User: This site on an Aliarcobacter histidine kinase is mostly helical, mixing greasy side chains with polar and charged ones. How can a nanobody cover one kind while satisfying the other?

Target: MNKKVSTILGSFHENQYSQVILNLLTNAKDVLVLRNIDNPSIKIVLDTKKDRSIVYISDNGGGIEEDKKDLIFEPYFTTKQKGSGIGLYMSKMIIEKHFKGKIEVENTKVGATFIVYS

Starting nanobody: QVQLQESGGGLVQAGGSLRLSCAKSGRPLIVLMFGWFRQAPGKEREFVAAIIWSIGATNYADSVKGRFTILRDKGMNTAYLQMNSLEPEDTAVYYCAAAINIDALGNMEQFWGQGTQVTVSS

Predicted structure:
Amino acid sequence: MNKKVSTILGSFHENQYSQVILNLLTNAKDVLVLRNIDNPSIKIVLDTKKDRSIVYISDNGGGIEEDKKDLIFEPYFTTKQKGSGIGLYMSKMIIEKHFKGKIEVENTKVGATFIVYS
Amino acid sequence: QVQLQESGGGLVQAGGSLRLSCAKSGRPLIVLMFGWFRQAPGKEREFVAAIIWSIGATNYADSVKGRFTILRDKGMNTAYLQMNSLEPEDTAVYYCAAAINIDALGNMEQFWGQGTQVTVSS
Repeated sequence: MNKKVSTILGSFHENQYSQVILNLLTNAKDVLVLRNIDNPSIKIVLDTKKDRSIVYISDNGGGIEEDKKDLIFEPYFTTKQKGSGIGLYMSKMIIEKHFKGKIEVENTKVGATFIVYS
Repeated sequence: QVQLQESGGGLVQAGGSLRLSCAKSGRPLIVLMFGWFRQAPGKEREFVAAIIWSIGATNYADSVKGRFTILRDKGMNTAYLQMNSLEPEDTAVYYCAAAINIDALGNMEQFWGQGTQVTVSS
């Protein structure tokens, strides 16, 4: 599985913010592998609004069922490959409780975009 | 080989207190999060509490807020669940779980303890 990860992410593995980004990238990779996507793609976009940093992490893995979008951030310890494992829950706790930000997900035409406001 | 060892369960009267422990042993891998779950007879396993290992941020199920506290001892790789004001409805098998970083690529795996019985009598 390939993903387009900037080198700035590679040195931050012990930082809480870096743990969130790496987990979201791993989640995207797991979806692409599980669903056997022919031309897998992960895109990272960095932005700023109202002095907050925003990171978009987009994949072309087919998206998330609408009735499950609220469930993927629940604390499940059953599987890492279902988009609702503990990695997403951990990411939400770090972003919202530590950084006082927000983490969201939206479907696109081809996949899902995770949005991290910090 | 990572192992989670639970202890501290038992029989307690309503209104009492109990402290559960969950110690991680085996490979010296980086723990990312501990959680406590419980399962009463005939019910689905449900979330109780979790703690982010690096920052100490916690979250609790609504049914236990104000009565239960999850704690960590990073030096001993041990998480605790302090349970106060216990009610008969807290009777369940309590499971410890951990999310552990298994390699430099950021991959993680989930590990579960064996469970410990907590019984709260009227």

Model: That depends on each side chain's shape and chemistry. All structures and binding outcomes here are computed, not measured. Numbering is sequential along each chain, not by an antibody scheme.

User: What happens with the binder's isoleucine 55 to phenylalanine plus asparagine 59 to glutamine, both in CDR2?

Model: Predicted binding is reduced. Originally, Ile55 rests against target Gln16 and His98, while Asn59 hydrogen-bonds to target Tyr89 and touches Met93. This candidate cannot be placed reliably, and neither edit can be blamed individually.

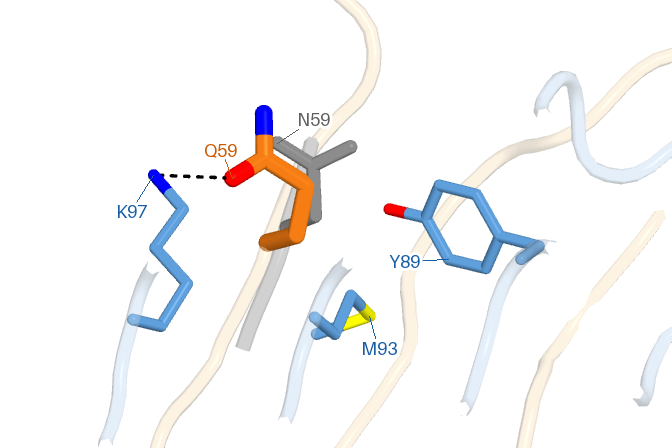
Asparagine 59 to glutamine near target Tyr89, Met93 and Lys97, with the old side chain gray, the new orange and target residues blue. Dashes in these pictures mark polar contacts in a single prediction; the text goes by what most predictions agree on, which may be fewer bonds.

User: And alanine 50 to tryptophan, in CDR2?

Model: The model makes binding much less likely. Ala50 only grazes target Tyr89 and Met93, and tryptophan yields no dependable structure of the complex. There is probably too little room for its rings.

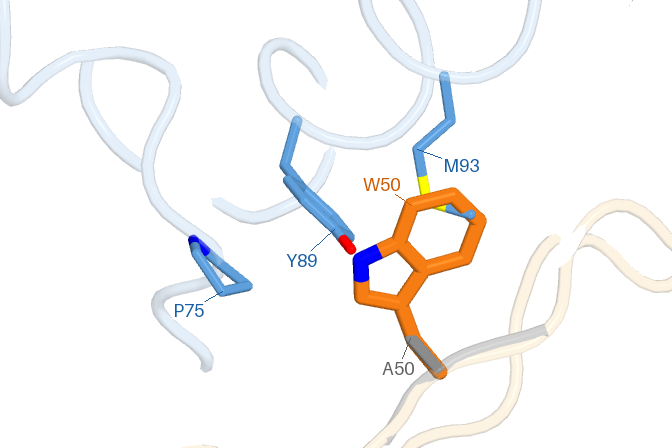
Alanine 50 to tryptophan, overlaid on the earlier pose, near target Pro75, Tyr89 and Met93.

User: Isoleucine 55 to leucine?

Model: Predicted binding is essentially unchanged. Leucine keeps the contacts with target Gln16 and His98 and adds Ile94, but the two greasy isomers seem interchangeable. The starting design remains the running best.

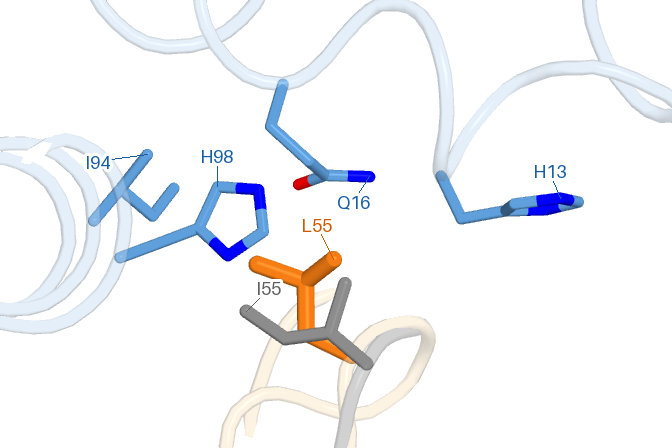
Isoleucine 55 to leucine near target His13, Gln16, Ile94 and His98, with the old binder overlaid on the new pose.

User: What about serine 54 to threonine, in CDR2?

Model: The prediction hardly moves. Serine brushes target Gln16, whereas threonine hydrogen-bonds to it. That bond may merely replace one with water.

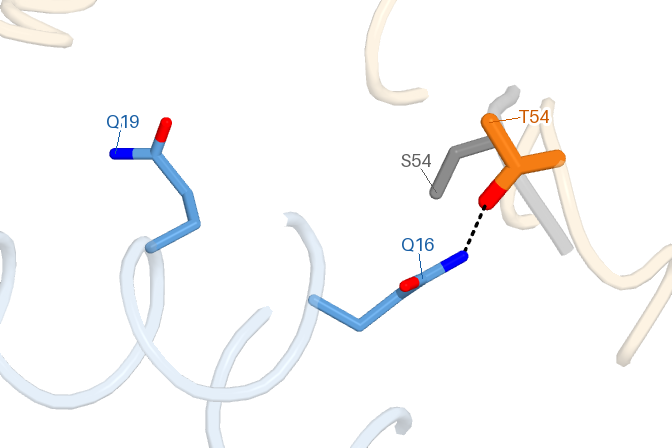
Serine 54 to threonine near target Gln16 and Gln19.

User: Methionine 33 to phenylalanine, in CDR1?

Model: This is predicted to boost binding and becomes the running best. Methionine lies against target Ile86, Tyr89 and Met90; phenylalanine keeps these and reaches Phe77. A rigid ring plausibly fills this hydrophobic patch better. Elsewhere, binder Gln110 meets target Gly83, and binder Met108 leaves target Gly87.

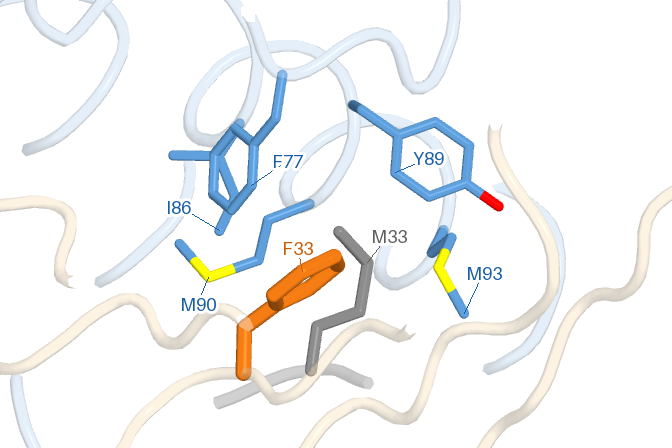
Methionine 33 to phenylalanine among target Phe77, Ile86, Tyr89, Met90 and Met93.

User: Asparagine 59 to tyrosine, with alanine 99 to phenylalanine in CDR3?

Model: Predicted binding is sharply reduced. In the running best, Asn59 hydrogen-bonds to target Tyr89 and touches Met93 and Lys97, while Ala99 meets target Ile86. No trustworthy arrangement emerges for the candidate. Either ring might crowd the interface.

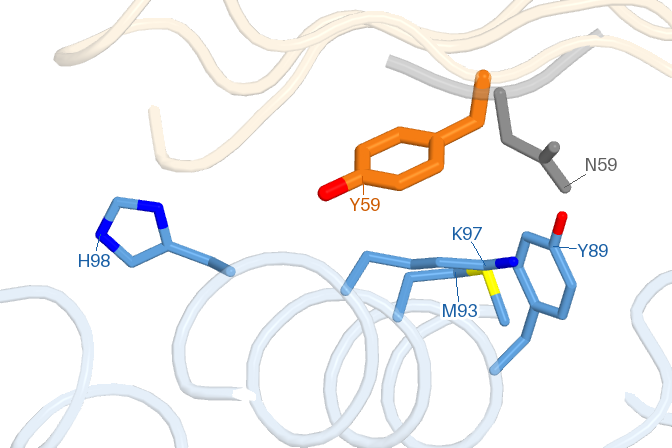
Asparagine 59 to tyrosine near target Tyr89, Met93, Lys97 and His98.

User: Alanine 57 to leucine, in CDR2?

Model: By the model, this candidate is more likely to bind, making it the running best. Alanine scarcely reaches target Met93 and Lys97; leucine settles against both and His98. It probably buries more nonpolar surface, including lysine's hydrocarbon stem, although binder Leu32 loses target Met90.

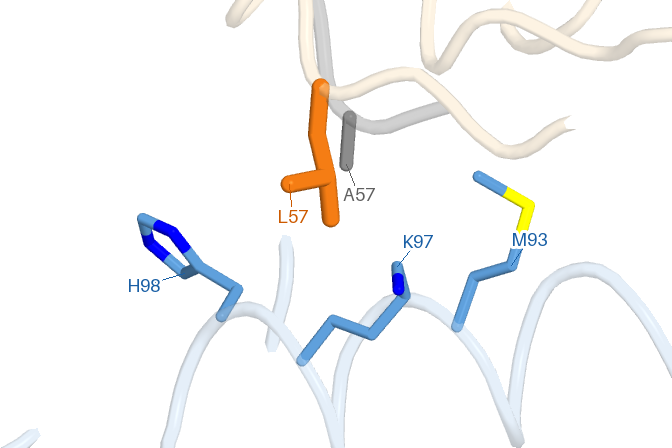
Alanine 57 to leucine beside target Met93, Lys97 and His98.

User: Isoleucine 52 to asparagine, in CDR2?

Model: Predicted binding is greatly diminished. Isoleucine nestles against target Met90, Met93 and Ile94. Asparagine trades these for a hydrogen bond to target Gln16, apparently poor compensation for lost hydrophobic contact. Binder Leu32, Ala50 and Trp112 also lose contacts, while Phe33 gains target Met93.

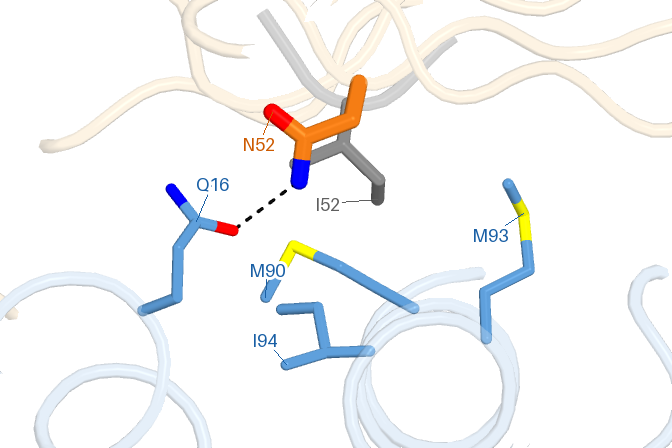
Isoleucine 52 to asparagine near target Gln16, Met90, Met93 and Ile94.

User: Glycine 106 to serine, in CDR3?

Model: Predicted binding holds steady. Glycine skims target Gln19 and Leu22, and serine skims only Leu22, suggesting a peripheral position.

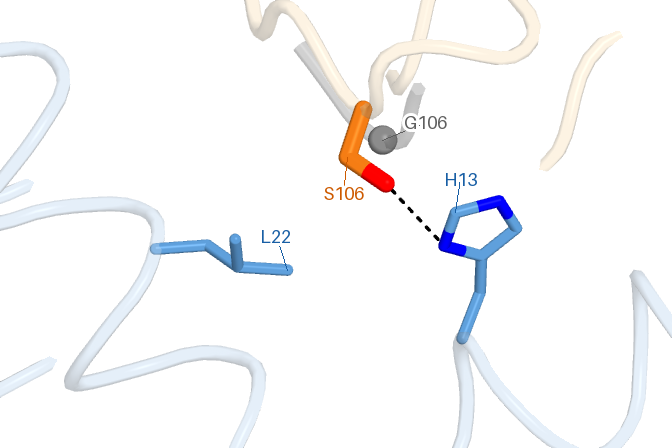
Glycine 106 to serine near target His13 and Leu22, with the old binder overlaid on the new pose.

User: Its neighbor, leucine 105 to tyrosine?

Model: The candidate is about as likely to bind, by the model. Both side chains only graze target Leu22, so the ring apparently finds little to cover.

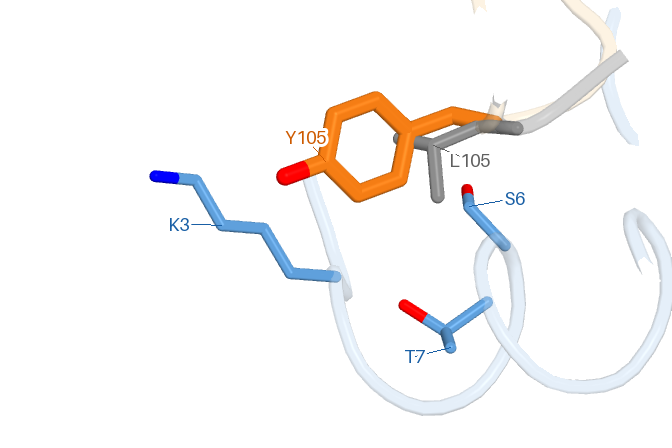
Leucine 105 to tyrosine with target Lys3, Ser6 and Thr7, the old binder overlaid on the new pose.

User: Glycine 106 to lysine?

Model: Predicted binding is again unchanged. Lysine makes fuller contact with target Leu22 than glycine does, but its charge can probably stay in water, gaining and costing little.

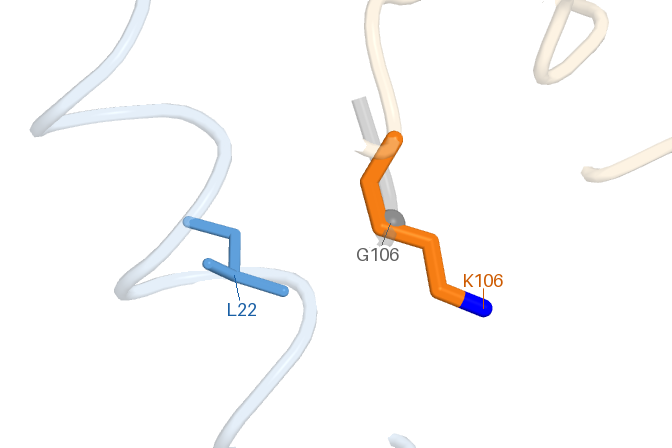
Glycine 106 to lysine beside target Leu22.

User: Methionine 108 to arginine, in CDR3?

Model: This edit is predicted to diminish binding. Methionine touches target Gly87 in the running best. Arginine instead meets target Asn23 and hydrogen-bonds to the Gln19 backbone, while binder Leu32 loses target Gln19 and binder Trp112 loses target Ile86. Partly burying a charge may cost more than the bond returns.

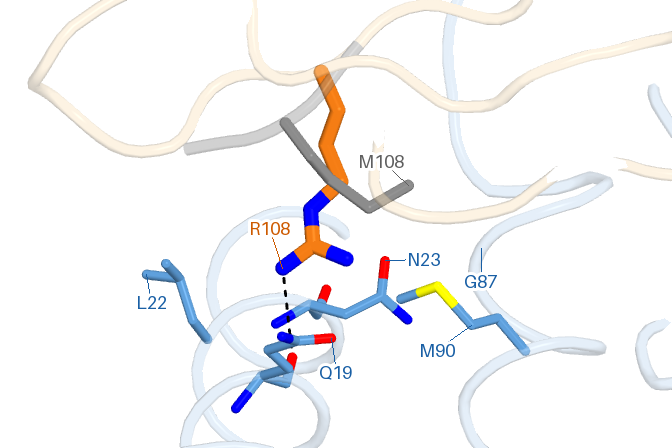
Methionine 108 to arginine near target Gln19, Leu22, Asn23, Gly87 and Met90.

User: Isoleucine 52 to valine?

Model: The model rates binding about the same. Valine keeps target Met93 and Ile94 but loses Met90, which binder Met108 picks up. Given the asparagine result, greasiness seems to matter more here than exact length.

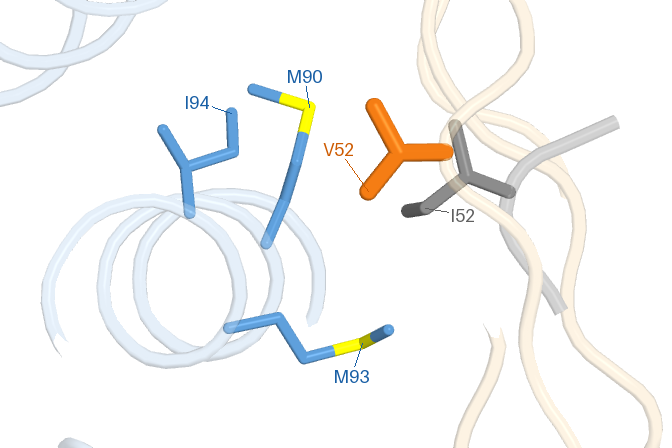
Isoleucine 52 to valine beside target Met90, Met93 and Ile94.

User: Asparagine 107 to histidine with methionine 108 to tyrosine, both in CDR3?

Model: Together they leave predicted binding level. Histidine, like asparagine, only brushes target Leu22 and Thr26. Tyrosine keeps target Gly87, hydrogen-bonds to its backbone and adds Asn23. These additions bring no evident benefit, so the running best still carries just Phe33 and Leu57 as edits.

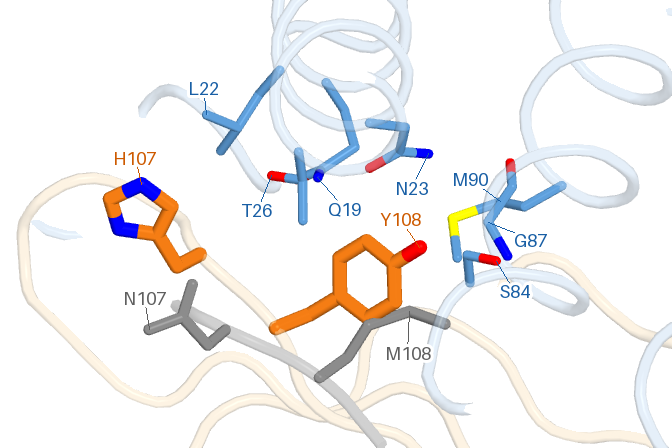
Asparagine 107 to histidine and methionine 108 to tyrosine, with target Gln19, Leu22, Asn23, Thr26, Ser84, Gly87 and Met90.

User: Asparagine 59 to leucine?

Model: Binding becomes far less likely, by the model. Asn59 here hydrogen-bonds to target Tyr89 and Lys97 and touches Met93; with leucine, the complex cannot be modelled with confidence. Leucine is similar in size but cannot form those bonds. Glutamine and tyrosine also appear in poorer candidates, alongside other edits, so both polarity and short reach may matter.

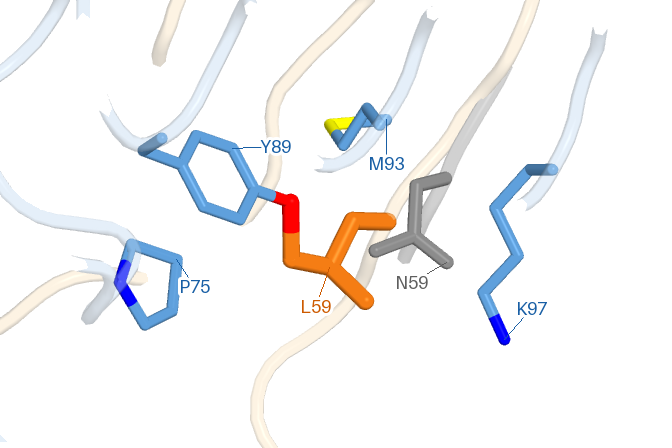
Asparagine 59 to leucine near target Pro75, Tyr89, Met93 and Lys97.

User: Alanine 97 to leucine with asparagine 107 to histidine, both in CDR3?

Model: Predicted binding is improved, and the pair enters the running best. Binder Ala97 hardly reaches target Ile86, whereas leucine sits against it. His107 grazes target Thr26 and loses asparagine's faint contact with Leu22. Binder Leu32, Gln110 and Trp112 gain target Met90, Gly85 and Thr79 respectively, though Trp112 leaves Ile86. Better coverage of Ile86 by leucine is a plausible explanation, but neither edit appears alone.

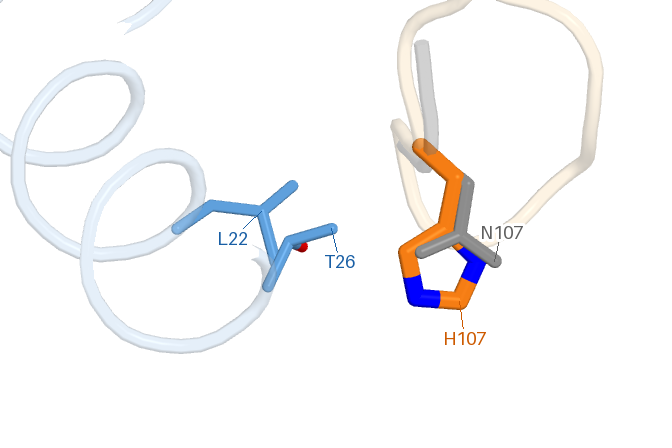
Asparagine 107 to histidine near target Leu22 and Thr26, with the old binder overlaid on the new pose.

User: Which design is best overall?

Model: The one carrying Phe33, Leu57, Leu97 and His107. Its predicted binding is far better than the starting design's, and its interface is confidently modelled.

Final nanobody: QVQLQESGGGLVQAGGSLRLSCAKSGRPLIVLFFGWFRQAPGKEREFVAAIIWSIGLTNYADSVKGRFTILRDKGMNTAYLQMNSLEPEDTAVYYCLAAINIDALGHMEQFWGQGTQVTVSS

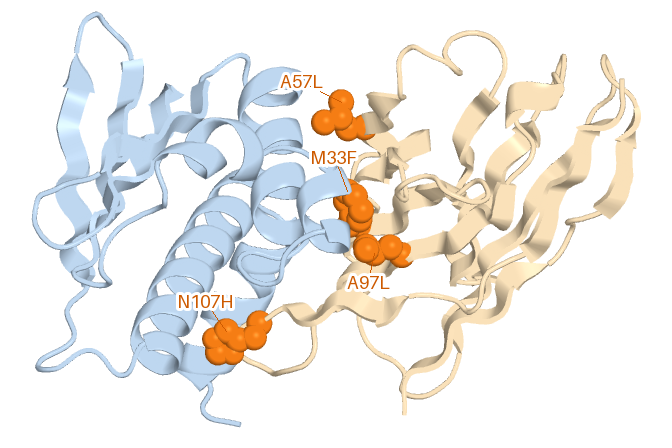
The final complex, with the target pale blue, the binder pale orange and side chains differing from the start as orange spheres.

User: What does this target want from a binder?

Model: The predictions favor hydrophobic coverage of target Ile86, Tyr89, Met90, Met93 and Ile94. On the binder, that means an aromatic ring at 33, an aliphatic side chain at 52, and leucine at 57 reaching toward target Lys97 and His98. Leucine at binder position 97 may help too.

They also favor keeping Asn59 for its hydrogen bonds to target Tyr89 and Lys97. In the framework, binder Phe37 and Phe47 cover target Pro75, and binder Glu44 forms a salt bridge with target Lys80, though no edit tests these. Binder positions 54, 55, 105 and 106 tolerate some substitution without predicted gain.

The predictions argue against great bulk at binder position 50, a polar amide at 52, replacing Asn59, and arginine at 108. An extra hydrogen bond is not enough by itself, especially when it displaces hydrophobic contact.